Target, a lysozyme inhibitor LprI family protein from Sphingomonadaceae (possibly one domain of it): MSRRAHVMLVVLVGTFVEPAMGGGVMSPYATERQLRQCLARPANASTAAQVECQAAAGKAYDRRMNLAYAALLRRLSGPAAEKLRVAQRAWLRFRNANSEAGRALFATRQGTIYSPIFAAGQIATVRDRAIVLETQLRILAVDD

Starting binder, a nanobody numbered sequentially along its chain: EVQLVESGGGLVQAGGSLRLSCVASGIDFDGSMTAWYRQPPGNERDWVATIGFFSADYADSVKGRFTVSRDNAKNTLYLQMNSLEPEDTATYYCWDQMDSIWGQGTLVTVSS

Computed backbone of the complex, before any changes:
Amino acid sequence: MSRRAHVMLVVLVGTFVEPAMGGGVMSPYATERQLRQCLARPANASTAAQVECQAAAGKAYDRRMNLAYAALLRRLSGPAAEKLRVAQRAWLRFRNANSEAGRALFATRQGTIYSPIFAAGQIATVRDRAIVLETQLRILAVDD
Amino acid sequence: EVQLVESGGGLVQAGGSLRLSCVASGIDFDGSMTAWYRQPPGNERDWVATIGFFSADYADSVKGRFTVSRDNAKNTLYLQMNSLEPEDTATYYCWDQMDSIWGQGTLVTVSS
């Protein structure tokens, strides 16, 4: 039995109302495309604006990851769901340590160019996890 | 075992402020997606605010008045509520997405 049958992707958190990204299956590339478009605008050439572009993409990937994680938990049995929770907690610990290591490395450098580079690395870690979880969810949905 | 404990609720006059706290044990809040929800008397639980790794988001009804924040050293999630209105009267709940768990809630009553 799912923990909260009403903790569903569509209704639950209501944390954002984003524009439709496509039909019933979101394109895995939509967030990256939006990021590239943001970074390419001449009005966003400053390092501050580029960091904001990265932050918006990071927010979108964070949302995608958490939605896929919740959907996987809903579809899995108790023992399998627990293994996924362990894996996700381990991933979170890795991400946090990696972020701290990145901050320490960035602190040894001077110049504003390192802020958008650091931001992009933070986002890539979350992006990769989101895509893995979404792929797993798609595999489960096919075998219905 | 993972537990979330809310505190800081109480009775306040309209226009007043309160700060709610949610202390976690058994998990590390750092980077986890966590949220505040509220349940007005006789109504469903409504989303209030979420804080993730990159940013915070708010329901339209509280935007500009409420601020969610997190103190990772204290493993504590906060909700600063300003310019409170009678419609903000509810039991406020802390939620952690990672383990899909809720706190017991803290009651906020805003009188006119």

The site is mostly helical. Binder Phe54, in CDR2, lies against target Gly58, Lys59, Asp62, Gln122, Ile123 and Val126. CDR3 reaches target Asn66, Tyr69 and the stretch from Arg85 to Leu92, while CDR1 meets Asn96 and Asn66. Framework Trp47 rests on target loop residue Thr15. Every structure and effect here is predicted, and nothing comes from a binding measurement.

Swaps are always in the binder, and each candidate is built on and compared with the running best.

## Candidate 1

Gly31→Trp + Phe54→Asn + Asp57→Met is predicted to bind much more weakly than the start. No reliable pose emerges. Small, polar Asn probably cannot replace the Phe54 ring against target Ile123 and Val126, but Met57 also gives up a salt bridge to target Lys59, and Trp31 adds considerable bulk.

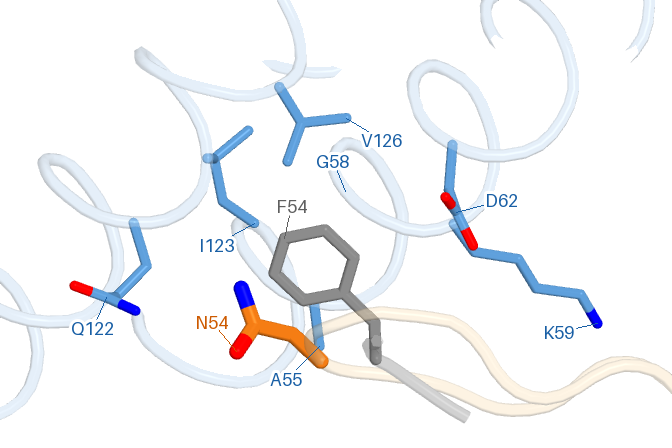
Phe54→Asn near target Asp62, Ile123 and Val126, with the old side chain gray, the new one orange and target residues blue. The close-ups each come from a single predicted structure, whose polar contacts are dashed; the text goes by what most predictions agree on, which may be fewer bonds.

## Candidate 2

With Asp28→Val + Met98→Val + Ser100→Asp, predicted binding is improved. Val98 keeps the backbone hydrogen bond to target Tyr69 and the packing on Gln88, but drops Met's contacts with Arg85, Arg89 and Leu92. Positions 28 and 100 only graze the target before and after, so the contacts leave the gain unexplained. This becomes the running best.

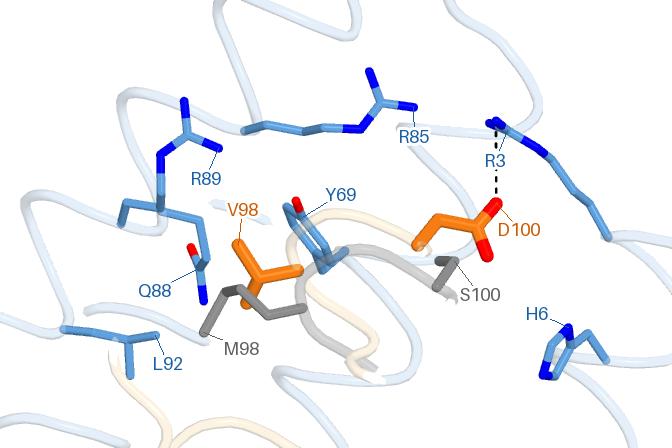
Met98→Val + Ser100→Asp beside target Tyr69, Arg85, Gln88 and Arg89.

## Candidate 3

Asp30→Thr + Trp95→Arg + Val98→Phe is computed to be unfavorable. The pose shifts, and Thr30 trades target Asn96 for Leu92. Phe98 packs on target Tyr69 without Val's backbone hydrogen bond, and binder Gln97 loses its hold on Asn66 and Tyr69. The larger ring may be displacing CDR3. Position 95 has no steady contact either way.

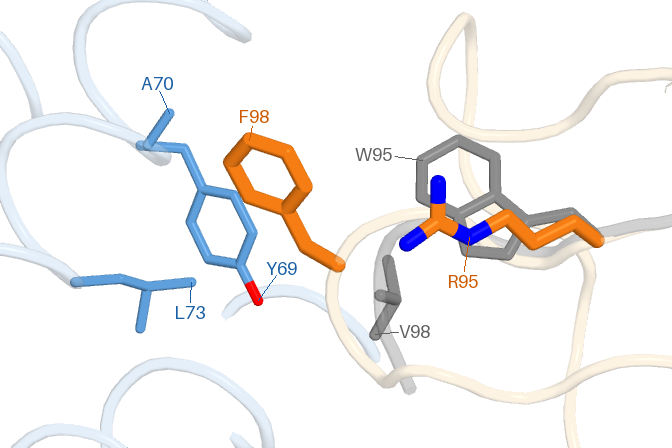
Val98→Phe + Trp95→Arg near target Tyr69, Ala70 and Leu73, with the old binder laid onto the new pose.

## Candidate 4

Val28→His + Asp57→Asn + Asp99→Ala is predicted to be very harmful, and the complex cannot be placed with confidence. Val28 and Asp57 contribute little contact in the running best, whereas Asp99 forms a salt bridge with target Arg89. Removing that charge is the likeliest cause, though it is not tested alone.

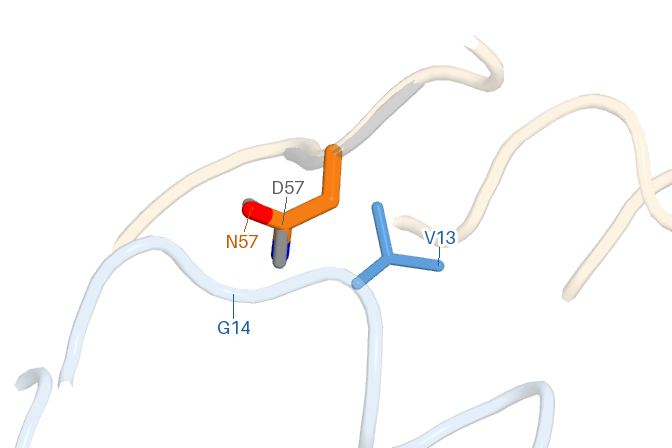
Asp57→Asn near target Val13 and Gly14, with the variant laid onto the earlier pose.

## Candidate 5

Predicted binding is reduced by Asp30→Gly + Phe54→Met. In a shifted pose, Gly30 hydrogen-bonds through its backbone to target Arg95 instead of Asn96. Met54 gains a backbone bond to target Asp62 but no longer packs on it or on Val126. A flexible chain may fill this patch less well than a flat ring.

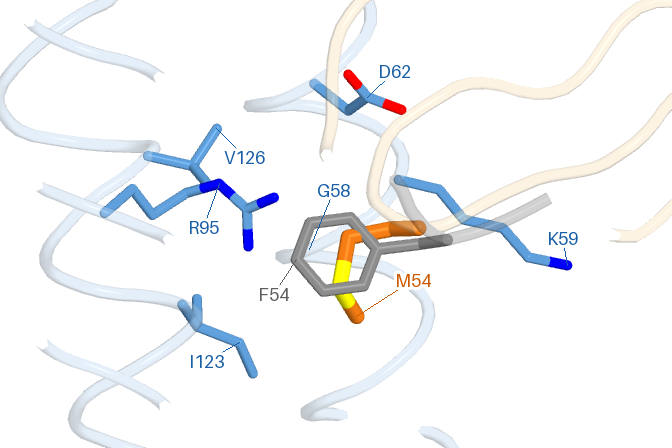
Phe54→Met among target Gly58, Lys59, Asp62, Ile123 and Val126.

## Candidate 6

Asp30→Ser + Tyr58→Arg leaves predicted binding essentially unchanged. The pose moves, Ser30 exchanges target Asn96 for Leu92, and position 58 stays out of steady contact. Binder Phe54 picks up target Gln122 while Ser55 loses Lys59. The Asn96 contact thus appears dispensable here. Candidate 2 remains the running best.

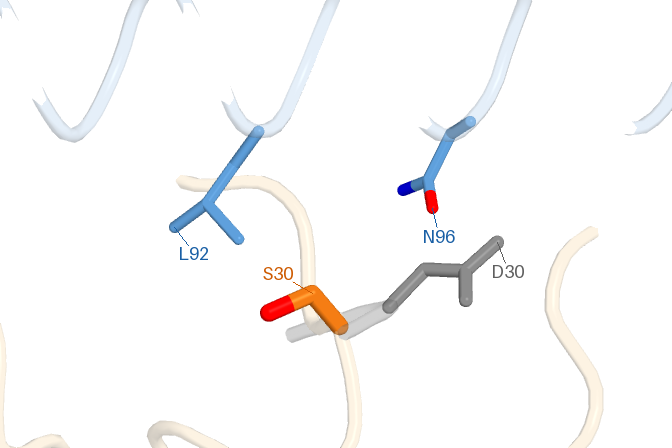
Asp30→Ser beside target Leu92 and Asn96.

## Candidate 7

The candidate with Asp30→Glu + Met33→Ala is predicted to bind more tightly. Glu30 preserves the backbone bond and packing at target Asn96, and Ala33 still touches Asn66. The gains lie elsewhere: binder Phe54 and Ser55 form backbone hydrogen bonds to target Asp62, and Val28 packs on Leu92. Trimming Met33 may let CDR2 settle, although either swap could be responsible. Both carry forward.

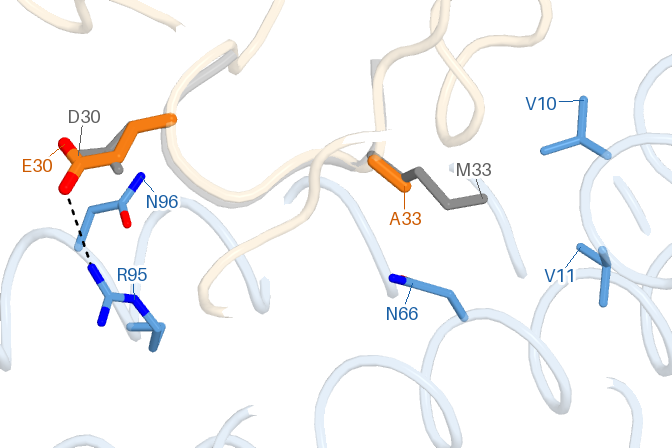
Asp30→Glu + Met33→Ala with target Asn66, Arg95 and Asn96.

## Candidate 8

For Val28→Ile + Phe54→Val + Gln97→Arg, predicted binding is sharply reduced. There is no dependable pose to inspect. Val54 is hydrophobic but probably too short to cover the ring's patch. Arg97 replaces a Gln that hydrogen-bonds to the target Asn66 backbone and packs on Tyr69, so it is equally suspect. Ile28 is a milder change beside target Leu92 and Arg93.

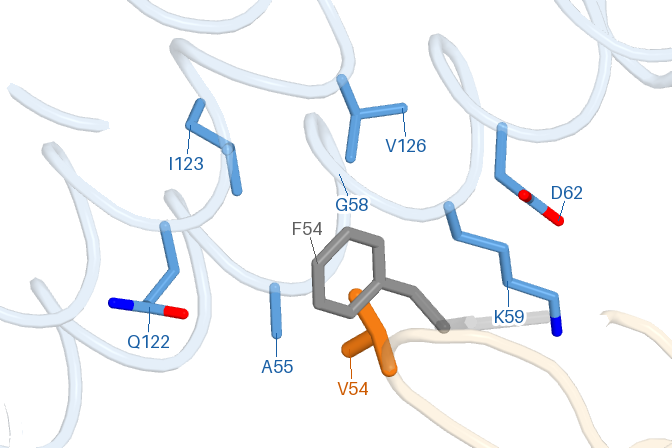
Phe54→Val near target Lys59, Asp62, Ile123 and Val126.

## Candidate 9

Phe53→Ala + Ala56→Ile + Val98→Thr is computed to be favorable. Thr98, similar in shape to Val but more polar, keeps target Tyr69 and Gln88 and adds packing on Arg89 and Leu92. Its hydroxyl may suit these partly polar surroundings.

Ala53 gives up the ring's packing on target Met65, Trp91, Leu92, Arg95 and Val126, yet retains the backbone bond to Asp62, on which binder Ser55 now packs. Position 56 still only brushes target Arg63. No swap can be credited alone, and all three enter the running best.

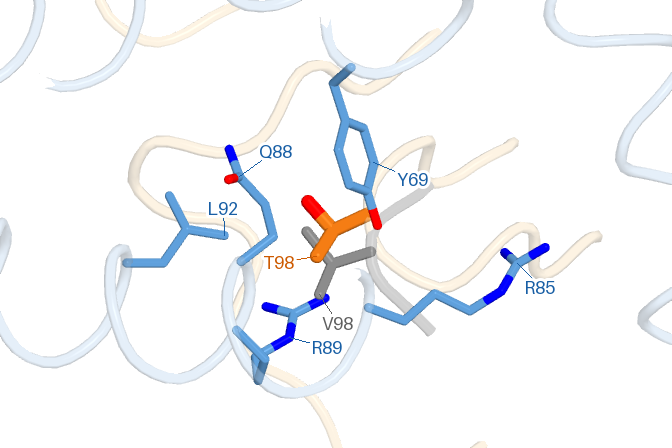
Val98→Thr beside target Tyr69, Gln88, Arg89 and Leu92.

## Candidate 10

Glu30→Asp + Ser32→Asn + Asp100→Tyr is predicted to bind far more weakly. Locally, each swap adds something: Asp30 a salt bridge to target Arg95, Asn32 packing on Leu92, and Tyr100 packing on Leu73. However, the pose shifts and binder Ser55 stops packing on target Asp62. These contacts do not readily explain so large a drop.

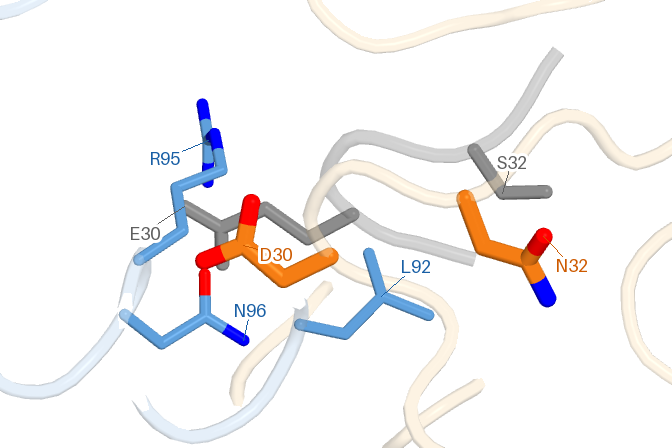
Glu30→Asp + Ser32→Asn near target Leu92, Arg95 and Asn96.

## Candidate 11

Ser32→Leu + Asp99→Trp is computed to be strongly unfavorable. No trustworthy pose results. As in candidate 4, the carboxylate that pairs with target Arg89 is gone, which suggests that the charge matters. Leu32 might also crowd target Leu92, which Ser only skims.

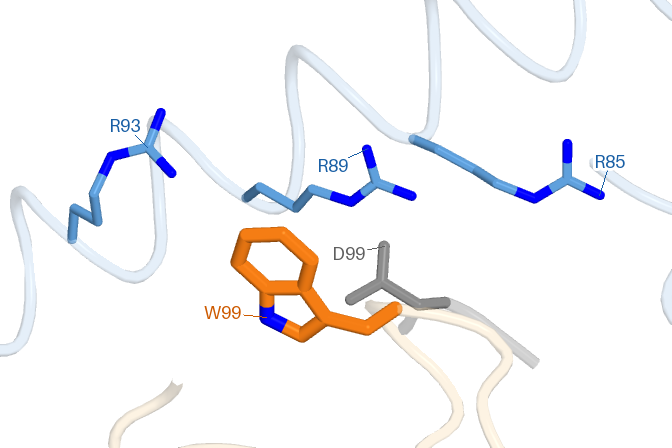
Asp99→Trp near target Arg85, Arg89 and Arg93.

## Candidate 12

With Thr50→Ser + Gly52→Leu, predicted binding is greatly reduced. Ser50 loses a faint touch on target Val13 and Phe16. Leu52 packs on target Asp62, but binder Ser55 loses its hydrogen bonds to that residue and Phe54 leaves Gln122. A bulky side chain in place of Gly plausibly pushes CDR2 out of position.

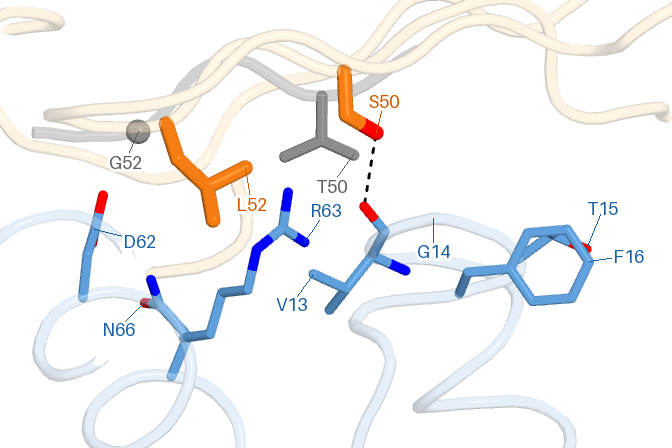
Gly52→Leu + Thr50→Ser with target Val13, Phe16 and Asp62.

## Candidate 13

Gly52→Pro + Ala53→Pro + Ile101→Arg is predicted to be severely harmful. The binder finds no convincing placement. Proline restricts the backbone and lacks an amide hydrogen, so consecutive prolines probably disrupt the loop where Ala53 bonds to target Asp62. Ile101 has no steady target contact to lose.

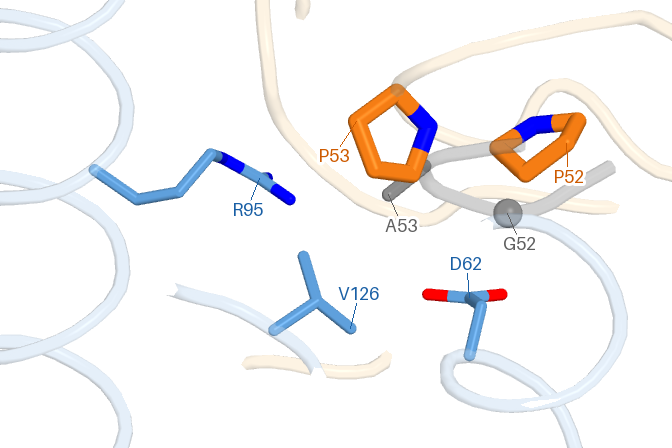
Gly52→Pro + Ala53→Pro near target Asp62, Arg95 and Val126.

## Candidate 14

Predicted binding is heavily reduced by Ala53→Arg + Ser55→Ala + Ile56→Asn. The pose shifts, and binder positions 53, 54 and 55 all lose their hydrogen bonds to target Asp62. Ala55, lacking Ser's hydroxyl, keeps only target Lys59. Arg53 merely grazes Asp62 and Arg95, and Asn56 makes no steady contact. A new salt bridge from binder Asp57 to target Lys59 apparently cannot compensate.

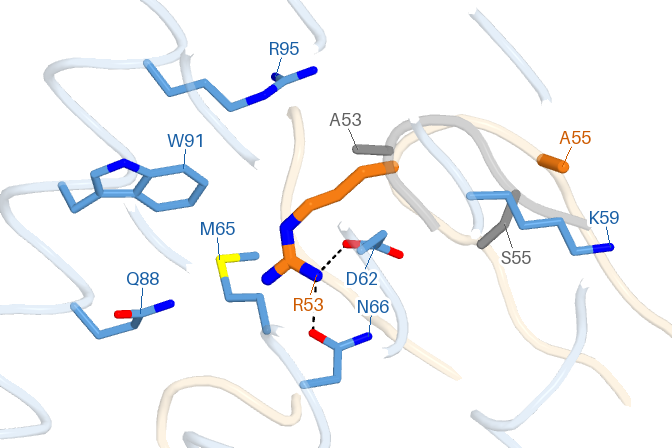
Ala53→Arg + Ser55→Ala near target Lys59, Asp62 and Arg95.

## Candidate 15

Ser55→Asn + Asp57→Gly + Gln97→His is predicted to bind much more weakly. The pose is too uncertain to read. Each swap alters a polar contact: Ser55 with target Asp62, Asp57 with Arg63 (its current salt-bridge partner), and Gln97 with the Asn66 backbone. Their effects cannot be separated.

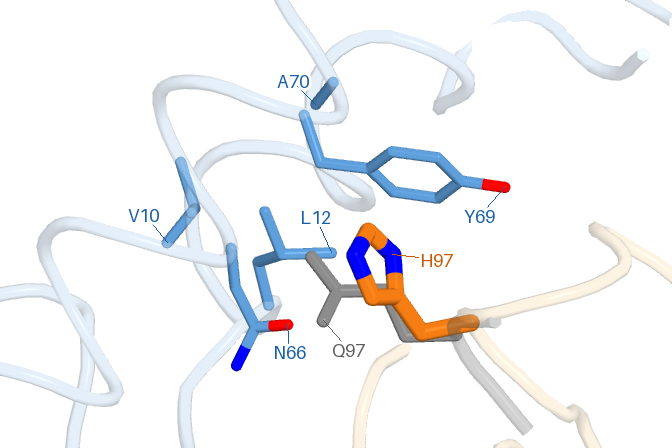
Gln97→His near target Asn66, Tyr69 and Ala70.

## What the predictions favor

The overall best is candidate 9: EVQLVESGGGLVQAGGSLRLSCVASGIVFEGSATAWYRQPPGNERDWVATIGAFSIDYADSVKGRFTVSRDNAKNTLYLQMNSLEPEDTATYYCWDQTDDIWGQGTLVTVSS

It carries Asp28→Val + Asp30→Glu + Met33→Ala + Phe53→Ala + Ala56→Ile + Met98→Thr + Ser100→Asp. Its modelled interface is confident, and it is predicted to bind much more tightly than the start.

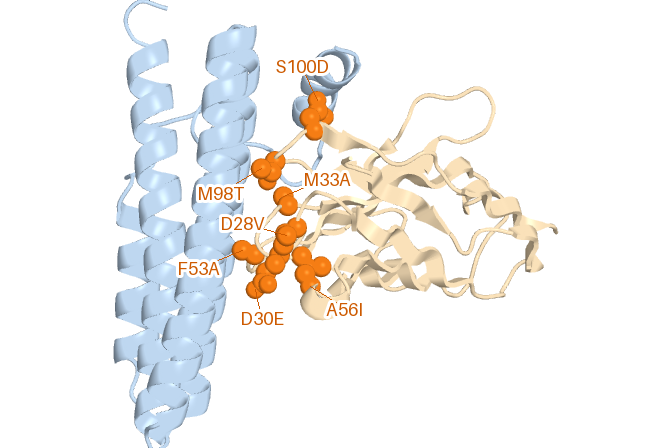
The final complex, with the target pale blue, the binder pale orange and side chains that differ from the start as orange spheres.

Because the swaps come in groups, preferences at single positions are inferences. In CDR2, the predictions favor an aromatic ring at 54 against target Ile123 and Val126, and hydrogen bonds to target Asp62 from the backbone of 53 to 55 and the Ser55 hydroxyl. Gly52 and a small residue at 53 seem to suit that arrangement, with acidic Asp57 facing target Arg63.

In CDR3, they favor Gln97 against target Asn66 and Tyr69, a compact residue such as Thr at 98, and acidic Asp99, which joins binder Asp96 in pairing with target Arg89. CDR1 looks more permissive at 30, though Glu30 with a small Ala33 fares best.

The changes to avoid are replacing Phe54 or Gln97, removing the charge at 99, putting bulk or proline at 52, and gaining peripheral contacts at the cost of the hydrogen bonds around target Asp62.